The starting design is an antibody Fv directed at a cupin from an Acholeplasmataceae bacterium. The structures and binding changes described here are all computed, not measured.

Target: MIENIYQDIKHLVEEEVVDEIFSSEIVKISRISSTNQTTDWFDEKWKEVAILLEGEAIIEFLDRKVEMIKGDIIKIKPHEVHRVINTSPKGLWLAIYFKDK

Starting design: VH: DVQLQESGPSLVKPSQTLSLTCSVTGDSKAGWRVSWIRKFPGNRLEYMGYVLIDGKTNYNPSLKSRISITRDTSKNQYYLDLNSVTTEDTATYYCANNGGEYWGQGTLVTVSA VL: DIVLTQSPATLSVTPGNSVSLSCRASQSIRRYLHWYQQKSHESPRLLIKYASQRASGIPSRFRGRGRGTRFRLSINSVETEDFGMYFCQQDRQLPETFGGGTKLEIK

Here is the predicted structure of the unmutated complex.
Amino acid sequence: MIENIYQDIKHLVEEEVVDEIFSSEIVKISRISSTNQTTDWFDEKWKEVAILLEGEAIIEFLDRKVEMIKGDIIKIKPHEVHRVINTSPKGLWLAIYFKDK
Amino acid sequence: DVQLQESGPSLVKPSQTLSLTCSVTGDSKAGWRVSWIRKFPGNRLEYMGYVLIDGKTNYNPSLKSRISITRDTSKNQYYLDLNSVTTEDTATYYCANNGGEYWGQGTLVTVSA
Amino acid sequence: DIVLTQSPATLSVTPGNSVSLSCRASQSIRRYLHWYQQKSHESPRLLIKYASQRASGIPSRFRGRGRGTRFRLSINSVETEDFGMYFCQQDRQLPETFGGGTKLEIK
């Protein structure tokens, strides 16, 4: 169980590490740690609010890109296809997924 | 495994419409965005445009009056139409998926009388 | 349109030696610069995305760097399979554009 978002962070070379903080039928909260790598493409059915706590990244949509630095917040609609280009040696995210209706 | 494959005529007469098909197989994500790119004699590459799974398009302004990119999602096929071709449209035509990670093998189209 | 200028046009190298290829943009494209390899009779192959990230399956001898208007692709200890054309491509601004290419050939 994570009691501090900045403690016990693991980083893998080839993929993000996802640690569950909270999960219910309507809300999921995860800590995500990254290295300088690009994720696969996501098509999530839940609405997402993601906060970049450490590092830099680009959120790539099919027809637009959003640059993010530490402290930036992005809101992603259900089924808004995207992937994450993590551009710093280490990165840390707080991701909140929830049903919207 | 993702595969893209171009097909269509290898010879088109001037003033006609060049029509090509890109067939996409494998991962369902491969067809979310399909782009067309052409390579002229002399190794010059030109981005032509794309179509998204929802039908939204974006075209290179240099081709906007002549180009149409469409799709049939039930067949996983994506279509390029280039109207009113001239010999300057002679090129190898490629389709590519989102992010340029997979490309078709390319098909040479010669525009000649 | 954003113009990408690649230099040199041709680079001759003996296998085992290292090389560096240049791509210069007519205006800042931040890190939105990608590198492709194209061998004779093959499709382009994505090597580097976003200036510095190797695409899946690309050997570590390929390294990209740069930001803004100046970018380089380095190939450490060139292997015989590396000969061919190299293109940079930007997608900071539509339409996407490609550089004119650098031909890497055996010396």
């Amino acid at each position: 169980m994570i009691e501090n978002i900045y403690q016990d962070i693991k980083h893998l070379v080839e993929e993000e590490v996802v640690d569950e903080i909270f999960s219910s039928e309507i809300v999921k909260i995860s800590r995500i740690s990254s290295t300088n790598q690009t994720t696969d493409w996501f098509d999530e059915k839940w609405k997402e609010v993601a906060i970049l706590l450490e590092g830099e990244a680009i959120i790539e949509f099919l027809d637009r890109k959003v640059e993010m630095i530490k402290g930036d917040i992005i809101k992603i609609k259900p089924h808004e296809v995207h992937r994450v280009i993590n551009t710093s040696p280490k990165g840390l995210w707080l991701a909140i997924y929830f049903k919207d209706k | 495994d993702v595969q893209l494959q171009e097909s269509g005529p290898s010879l088109v007469k001037p003033s006609q419409t060049l029509s090509l098909t890109c067939s996409v197989t494998g991962d369902s994500k491969a067809g979310w965005r399909v782009s067309w790119i052409r390579k002229f004699p002399g190794n010059r590459l030109e981005y032509m445009g794309y179509v998204l799974i929802d039908g939204k398009t974006n075209y290179n302004p240099s081709l906007k009056s002549r180009i149409s990119i469409t799709r049939d999602t039930s067949k996983n096929q994506y279509y390029l139409d280039l109207n009113s071709v001239t010999t300057e449209d002679t090129a190898t035509y490629y389709c590519a998926n989102n992010g340029g990670e997979y490309w078709g093998q390319g098909t040479l189209v010669t525009v000649s009388a | 349109d954003i113009v990408l200028t690649q230099s040199p046009a041709t680079l001759s190298v003996t296998p085992g030696n290292s090389v560096s290829l240049s791509c210069r943009a007519s205006q800042s494209i931040r890190r939105y610069l990608h590198w492709y390899q194209q061998k004779s009779h093959e499709s382009p192959r994505l090597l580097i995305k976003y200036a510095s990230q190797r695409a899946s399956g690309i050997p570590s001898r390929f390294r990209g760097r740069g930001r803004g208007t100046r970018f380089r692709l380095s190939i450490n200890s060139v292997e015989t399979e590396d000969f061919g054309m190299y293109f940079c491509q930007q997608d900071r601004q539509l339409p996407e554009t490609f550089g004119g290419g650098t031909k890497l050939e055996i010396k």

Numbering runs sequentially along each chain rather than following an antibody scheme. Binder residues are labelled heavy or light; all others belong to the target.

The heavy chain sits against target loops, with heavy Trp32 touching Trp41, Asp43, Leu62 and Val81. The light chain covers the strands bearing Ile58, Lys65, Glu67 and Ile85. Salt bridges join heavy Lys29 to Asp40, heavy Glu101 to Arg83, light Arg30 to Glu67 and light Asp91 to Lys65.

## Variant 1: light position 50

It would seem that light Tyr50Trp leaves predicted affinity about where it was. The larger CDR-L2 ring still rests on Ile58, Lys65 and Ile85, but lacks tyrosine's hydrogen bond to Glu60. Contacts gained elsewhere may compensate. The starting design remains the baseline.

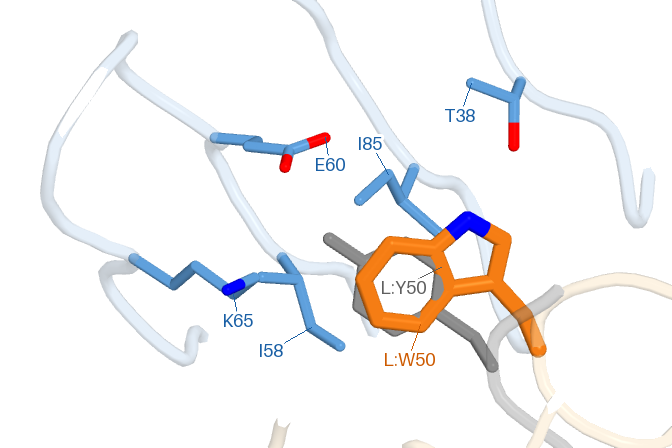
Light Tyr50Trp near Ile58, Glu60, Lys65 and Ile85, with the old side chain gray, the new one orange and target residues blue. Here and below, any dashes link polar atoms that lie close in one sampled model; a bond that most other predictions lack is treated as absent in the text.

## Variant 2: heavy position 33

What heavy Arg33Ser does, basically, is sharply reduce predicted binding. The CDR-H1 arginine lies against Leu62 and hydrogen-bonds to its backbone, which serine is probably too short to do. The variant has no reliable modelled placement and is dropped.

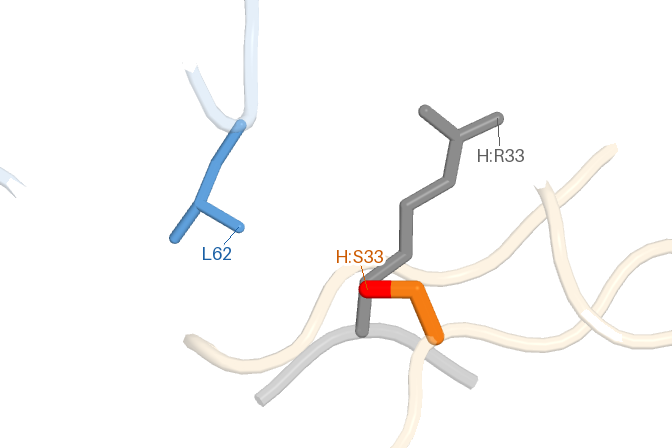
Heavy Arg33Ser beside target Leu62.

## Variant 3: heavy 99 and light 30

With heavy Gly99Ile and light Arg30Tyr, the binder is predicted to hold the target about as firmly as before. Heavy Ile99, in CDR-H3, only grazes Arg83. In CDR-L1, light Tyr30 trades a salt bridge with Glu67 for packing against Ile58 and Glu67. Neither mutation is kept.

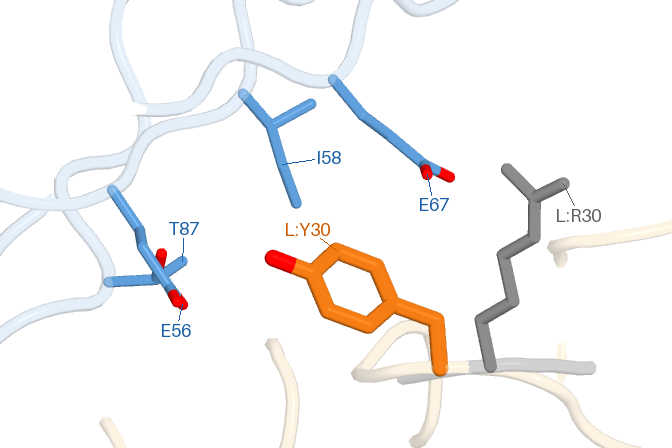
Light Arg30Tyr near target Ile58 and Glu67.

## Variant 4: heavy 32 and light 52

Here's the takeaway for heavy Trp32Tyr with light Ser52Asn: predicted binding improves. The smaller ring keeps Trp41, Leu62 and Val81 while letting go of Asp43, and light Asn52 merely brushes Asn36 and Thr87. Nearby, heavy Arg33 gains a salt bridge with Glu60, so the benefit may be indirect. Neither mutation can take sole credit, and both enter the baseline.

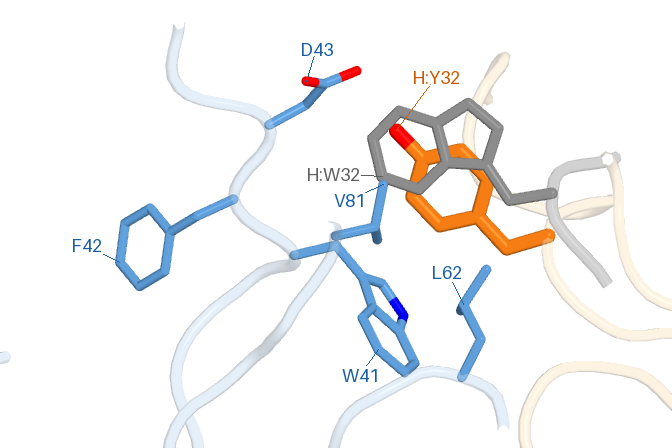
Heavy Trp32Tyr among target Trp41, Asp43, Leu62 and Val81.

## Variant 5: light position 31

Carrying light Arg31Lys, the binder forms a predicted interaction that roughly matches the baseline's. Arginine leans on Ile58 and Thr87, whereas lysine keeps the charge but scarcely reaches Thr87. That packing appears dispensable here. The baseline stands.

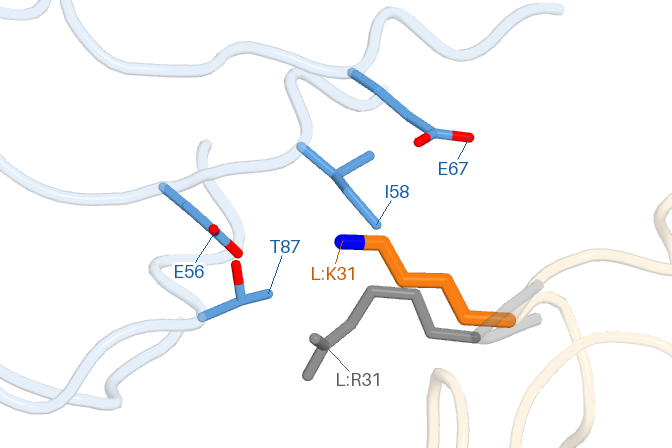
Light Arg31Lys near target Ile58 and Thr87.

## Variant 6: light position 30

Once light Arg30Tyr is made alone, the binder is expected to grip more tightly than the baseline does. The ring again replaces the Glu67 salt bridge with packing on Ile58 and Glu67, and light Tyr32 also reaches Ile58. Covering this hydrophobic residue may be worth more than an exposed charge pair. Variant 3 could differ because of heavy Gly99Ile or its earlier background. This becomes the baseline.

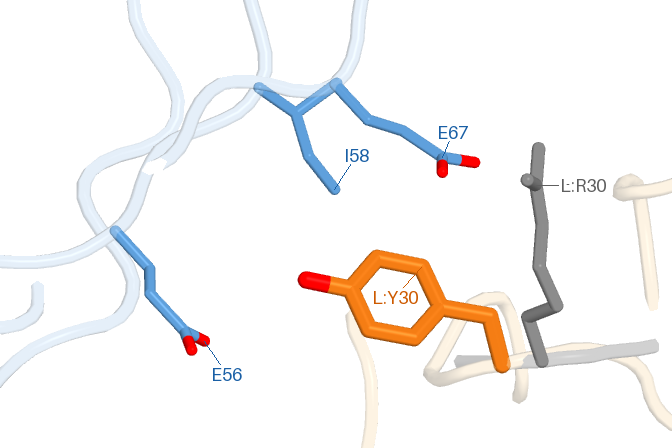
Light Arg30Tyr beside target Glu56, Ile58 and Glu67.

## Variant 7: light 32 and 91

It would seem that light Tyr32Arg with light Asp91Pro leaves predicted affinity far lower. The tyrosine covers Ile58, Lys65 and Glu67 and hydrogen-bonds to Glu67, while the CDR-L3 aspartate pairs with Lys65. Replacing an acid and adding a positive charge near that lysine is plausibly unfavorable, though no dependable pose emerges to check. Both are discarded.

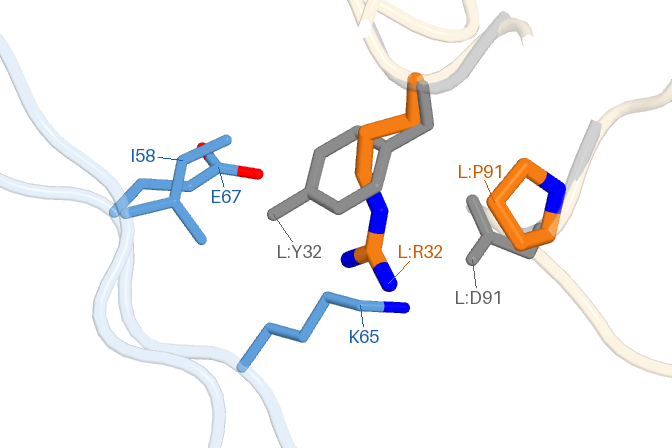
Light Tyr32Arg and Asp91Pro laid onto the earlier pose, near Ile58, Lys65 and Glu67.

## Variant 8: light 31 and 50

What light Arg31Lys and light Tyr50His do together is boost predicted binding. Histidine gives up tyrosine's packing on Ile58 and Lys65, keeps Ile85 and hydrogen-bonds to Thr38. Light Lys31 leaves Ile58 but now bonds to the Thr87 backbone, and light Tyr30 also bonds to Thr87. The smaller ring may let these polar contacts settle. The lysine alone was neutral on an earlier baseline, but histidine is not tested alone. Both carry forward.

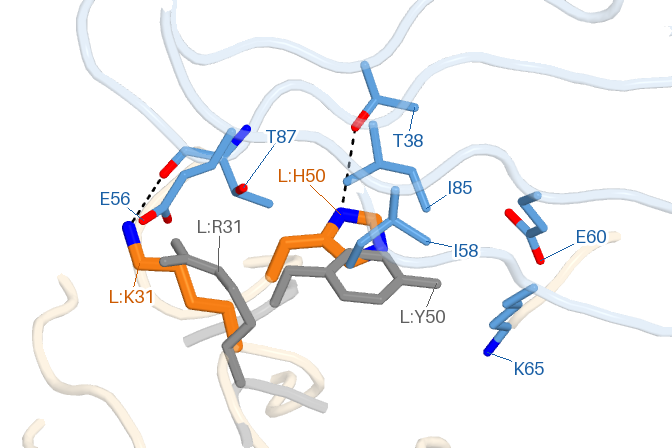
Light Tyr50His and Arg31Lys near target Thr38, Ile58, Ile85 and Thr87.

## Variant 9: heavy 53 and light 30

With heavy Ile53Val and light Tyr30Arg, the binder is predicted to hold the target far less firmly. Heavy position 53 only skims Leu62 either way. Arginine restores the Glu67 salt bridge but forfeits Ile58 packing and hydrogen bonds to Glu56 and Thr87. Given variant 6, this reversal is the likelier cause. The baseline is unchanged.

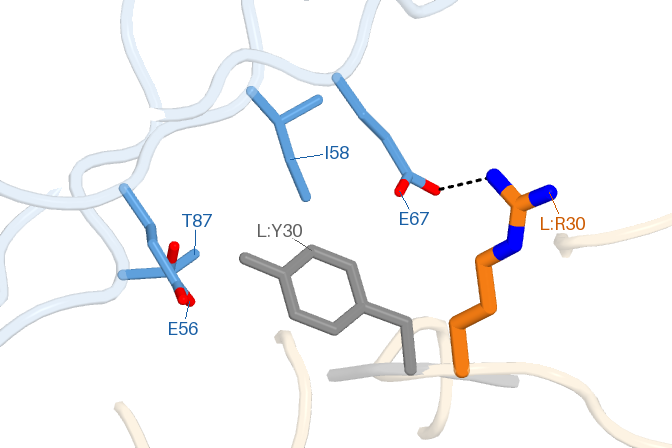
Light Tyr30Arg near target Glu56, Ile58, Glu67 and Thr87.

## Variant 10: heavy 52 and light 91

Here's the takeaway for heavy Leu52Asn with light Asp91Met: predicted binding deteriorates badly. The CDR-H2 leucine rests on Leu62 and Asp63, and asparagine is a poorer hydrophobic partner. Methionine cannot form a salt bridge with Lys65. Either could matter, and the binder's position becomes uncertain. Neither is retained.

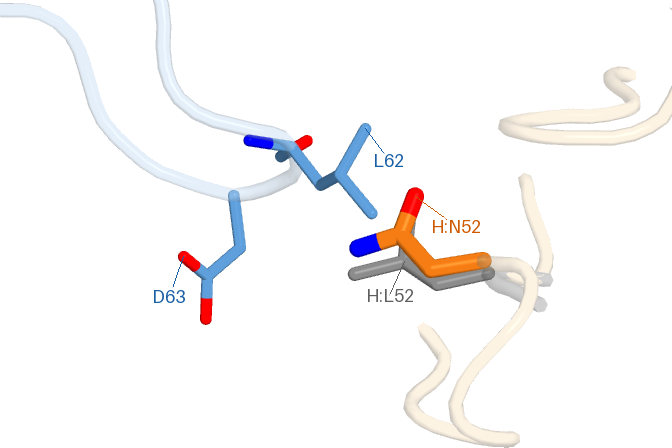
Heavy Leu52Asn laid onto the earlier pose, beside Leu62 and Asp63.

## Variant 11: heavy 32 and 50

Carrying heavy Tyr32Arg and heavy Tyr50Phe, the binder forms a much weaker predicted interaction than the baseline. Arginine pairs with Asp43 but abandons Trp41, Leu62 and Val81, and the salt bridges of heavy Lys29 and heavy Arg33 disappear. Heavy position 50 loses only a faint touch on Asp63, so the uncovered hydrophobic patch is the stronger suspect. The pair is dropped.

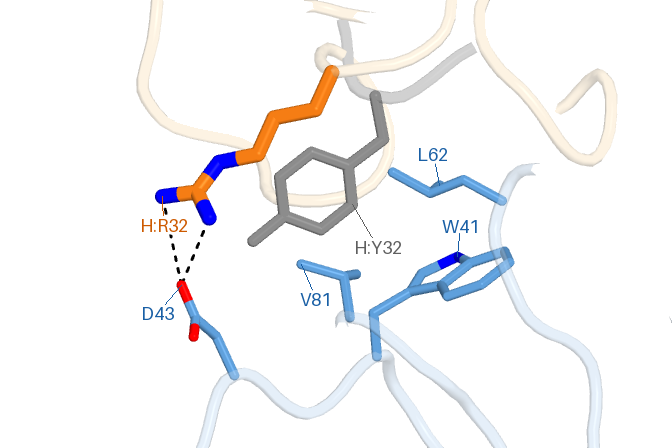
Heavy Tyr32Arg among target Trp41, Asp43, Leu62 and Val81.

## Variant 12: light 30 and 53

Once light Tyr30Ser and light Gln53Arg are made, the binder is expected to grip far more loosely. Serine hydrogen-bonds to Glu67 but loses Glu56, Ile58 and Thr87. Arginine keeps bonds to Thr38 and the Asn86 backbone and touches Ile85, yet loses glutamine's hold on Asn36 and Gln37. Both losses may contribute, and the baseline stays.

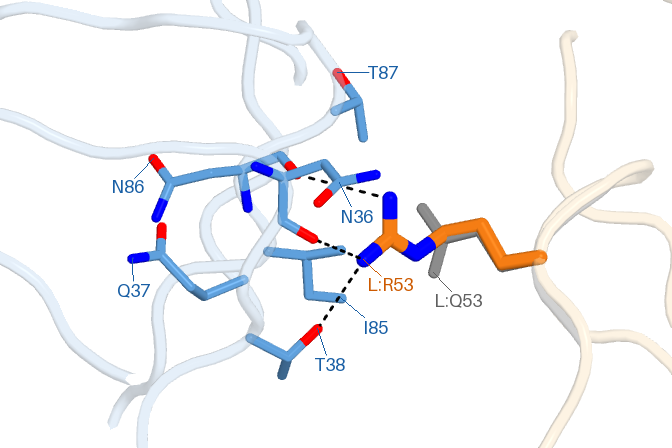
Light Gln53Arg near Asn36, Gln37, Thr38 and Asn86, with the old binder laid onto the new pose.

## Variant 13: heavy 50 and light 91

It would seem that heavy Tyr50Arg with light Asp91Leu leaves predicted affinity much lower. The tyrosine hardly meets Asp63, whereas the aspartate holds Lys65 through both side chain and backbone. Losing that charge pair is a plausible cause, but without a trustworthy pose the arginine cannot be excluded. Neither is kept.

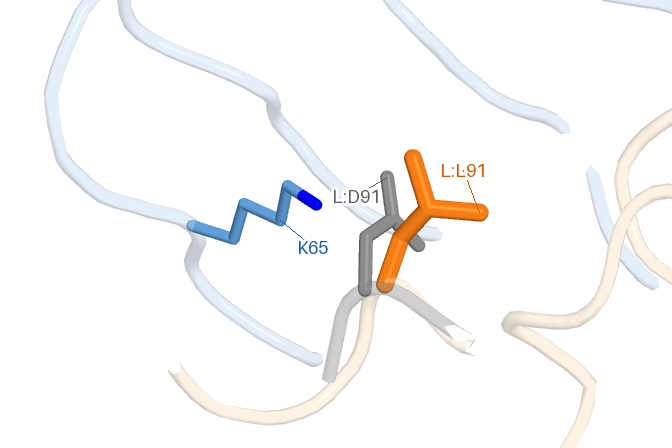
Light Asp91Leu laid onto the earlier pose, beside Lys65.

## Variant 14: heavy 33 and light 92

What heavy Arg33Phe and light Arg92Tyr do is greatly reduce predicted binding. In the baseline, heavy Arg33 engages Glu60 and the Leu62 backbone, and light Arg92 pairs with Glu67. Neutral rings cannot replace those salt bridges, which may explain why no convincing pose is found. Both are set aside.

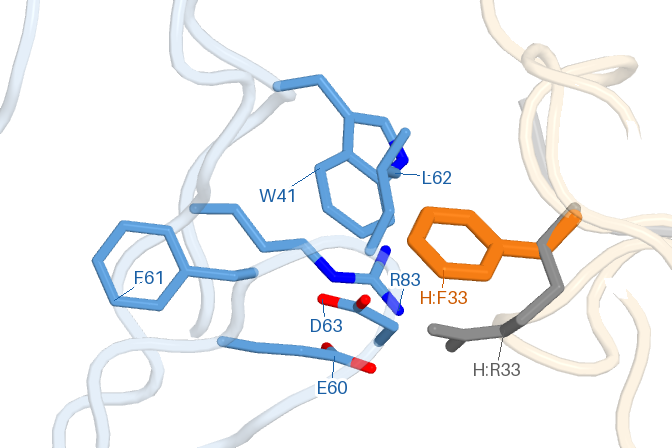
Heavy Arg33Phe laid onto the earlier pose, near Glu60, Leu62 and Arg83.

## Variant 15: heavy 52 and light 32

With heavy Leu52Pro and light Tyr32Val, the binder is predicted to hold on much less firmly. Proline retains Leu62 but loses Asp63, and may distort its loop. Valine reaches only Lys65, giving up Ile58 and Glu67. New contacts elsewhere apparently fail to compensate, so the baseline holds.

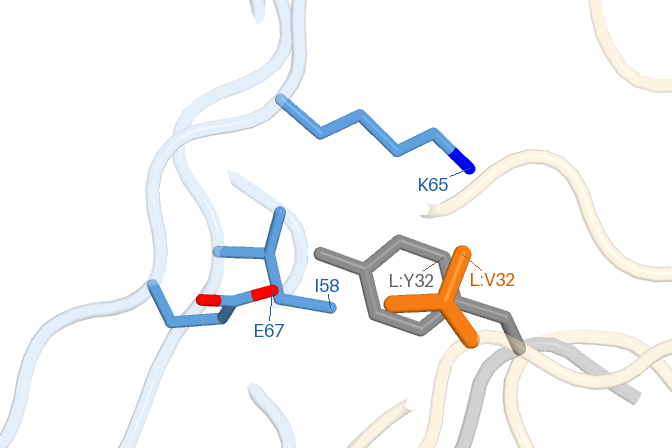
Light Tyr32Val near target Ile58, Lys65 and Glu67.

## Variant 16: heavy 33 and light 92

Here's the takeaway for heavy Arg33Leu with light Arg92Tyr: predicted binding deteriorates steeply. Leucine could pack against Leu62, but its side chain cannot bond to that backbone or to Glu60, and the Glu67 salt bridge is also removed. The placement is unreliable, and the tyrosine shared with variant 14 prevents blaming leucine alone. Both are dropped.

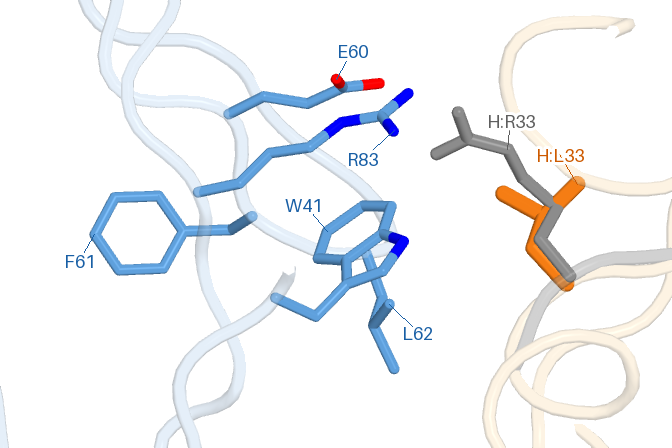
Heavy Arg33Leu laid onto the earlier pose, near Glu60, Leu62 and Arg83.

## Variant 17: heavy 50 and 52

Carrying heavy Tyr50Asn and heavy Leu52Trp, the binder forms a far weaker predicted interaction than the baseline. Asparagine makes no lasting contact, and tryptophan touches Leu62 but not Asp63. Heavy Arg33 loses its backbone bond to Leu62 and sits near the like-charged Lys65, suggesting that the pair disturbs its placement. Neither is adopted.

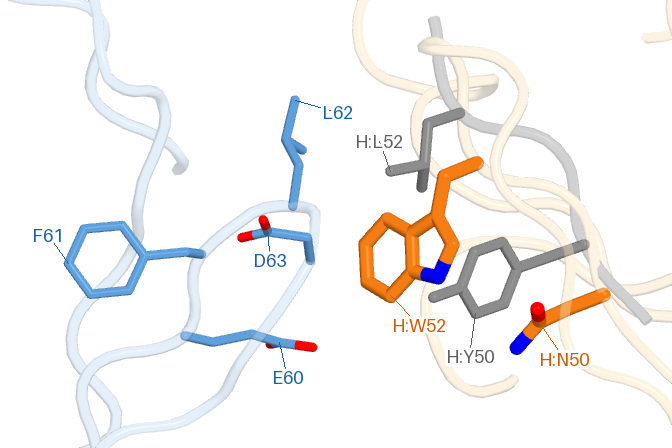
Heavy Leu52Trp and Tyr50Asn near target Glu60, Leu62 and Asp63.

## What this target wants

The best design is variant 8, combining heavy Trp32Tyr with light Arg30Tyr, Arg31Lys, Tyr50His and Ser52Asn. It is predicted to bind far better than the start, with a confidently modelled interface.

Final design: VH: DVQLQESGPSLVKPSQTLSLTCSVTGDSKAGYRVSWIRKFPGNRLEYMGYVLIDGKTNYNPSLKSRISITRDTSKNQYYLDLNSVTTEDTATYYCANNGGEYWGQGTLVTVSA VL: DIVLTQSPATLSVTPGNSVSLSCRASQSIYKYLHWYQQKSHESPRLLIKHANQRASGIPSRFRGRGRGTRFRLSINSVETEDFGMYFCQQDRQLPETFGGGTKLEIK

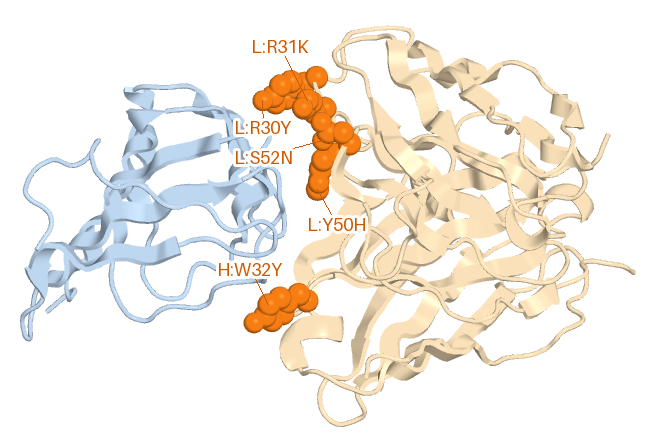
The final complex, with the target pale blue, the binder pale orange and side chains that differ from the start as orange spheres.

The predictions favor aromatic cover for the hydrophobic patches: heavy Tyr32 over Trp41, Leu62 and Val81, and light Tyr30 and Tyr32 over Ile58. Heavy Leu52 adds a medium-sized hydrophobe beside Leu62. Around Asn36, Thr38 and Thr87, they favor hydrogen-bonding side chains such as light Lys31, His50, Asn52 and Gln53.

They also favor keeping heavy Arg33 for Glu60 and the Leu62 backbone, light Asp91 for Lys65 and light Arg92 for Glu67, although only heavy Arg33 is tested alone. The salt bridges of heavy Lys29 and Glu101 appear in the final design but are never probed by mutation.

The changes to avoid, on these predictions, are removing those charged anchors, shrinking the patch-covering tyrosines to small side chains, and trading a well-packed ring for an arginine, even when it gains a salt bridge.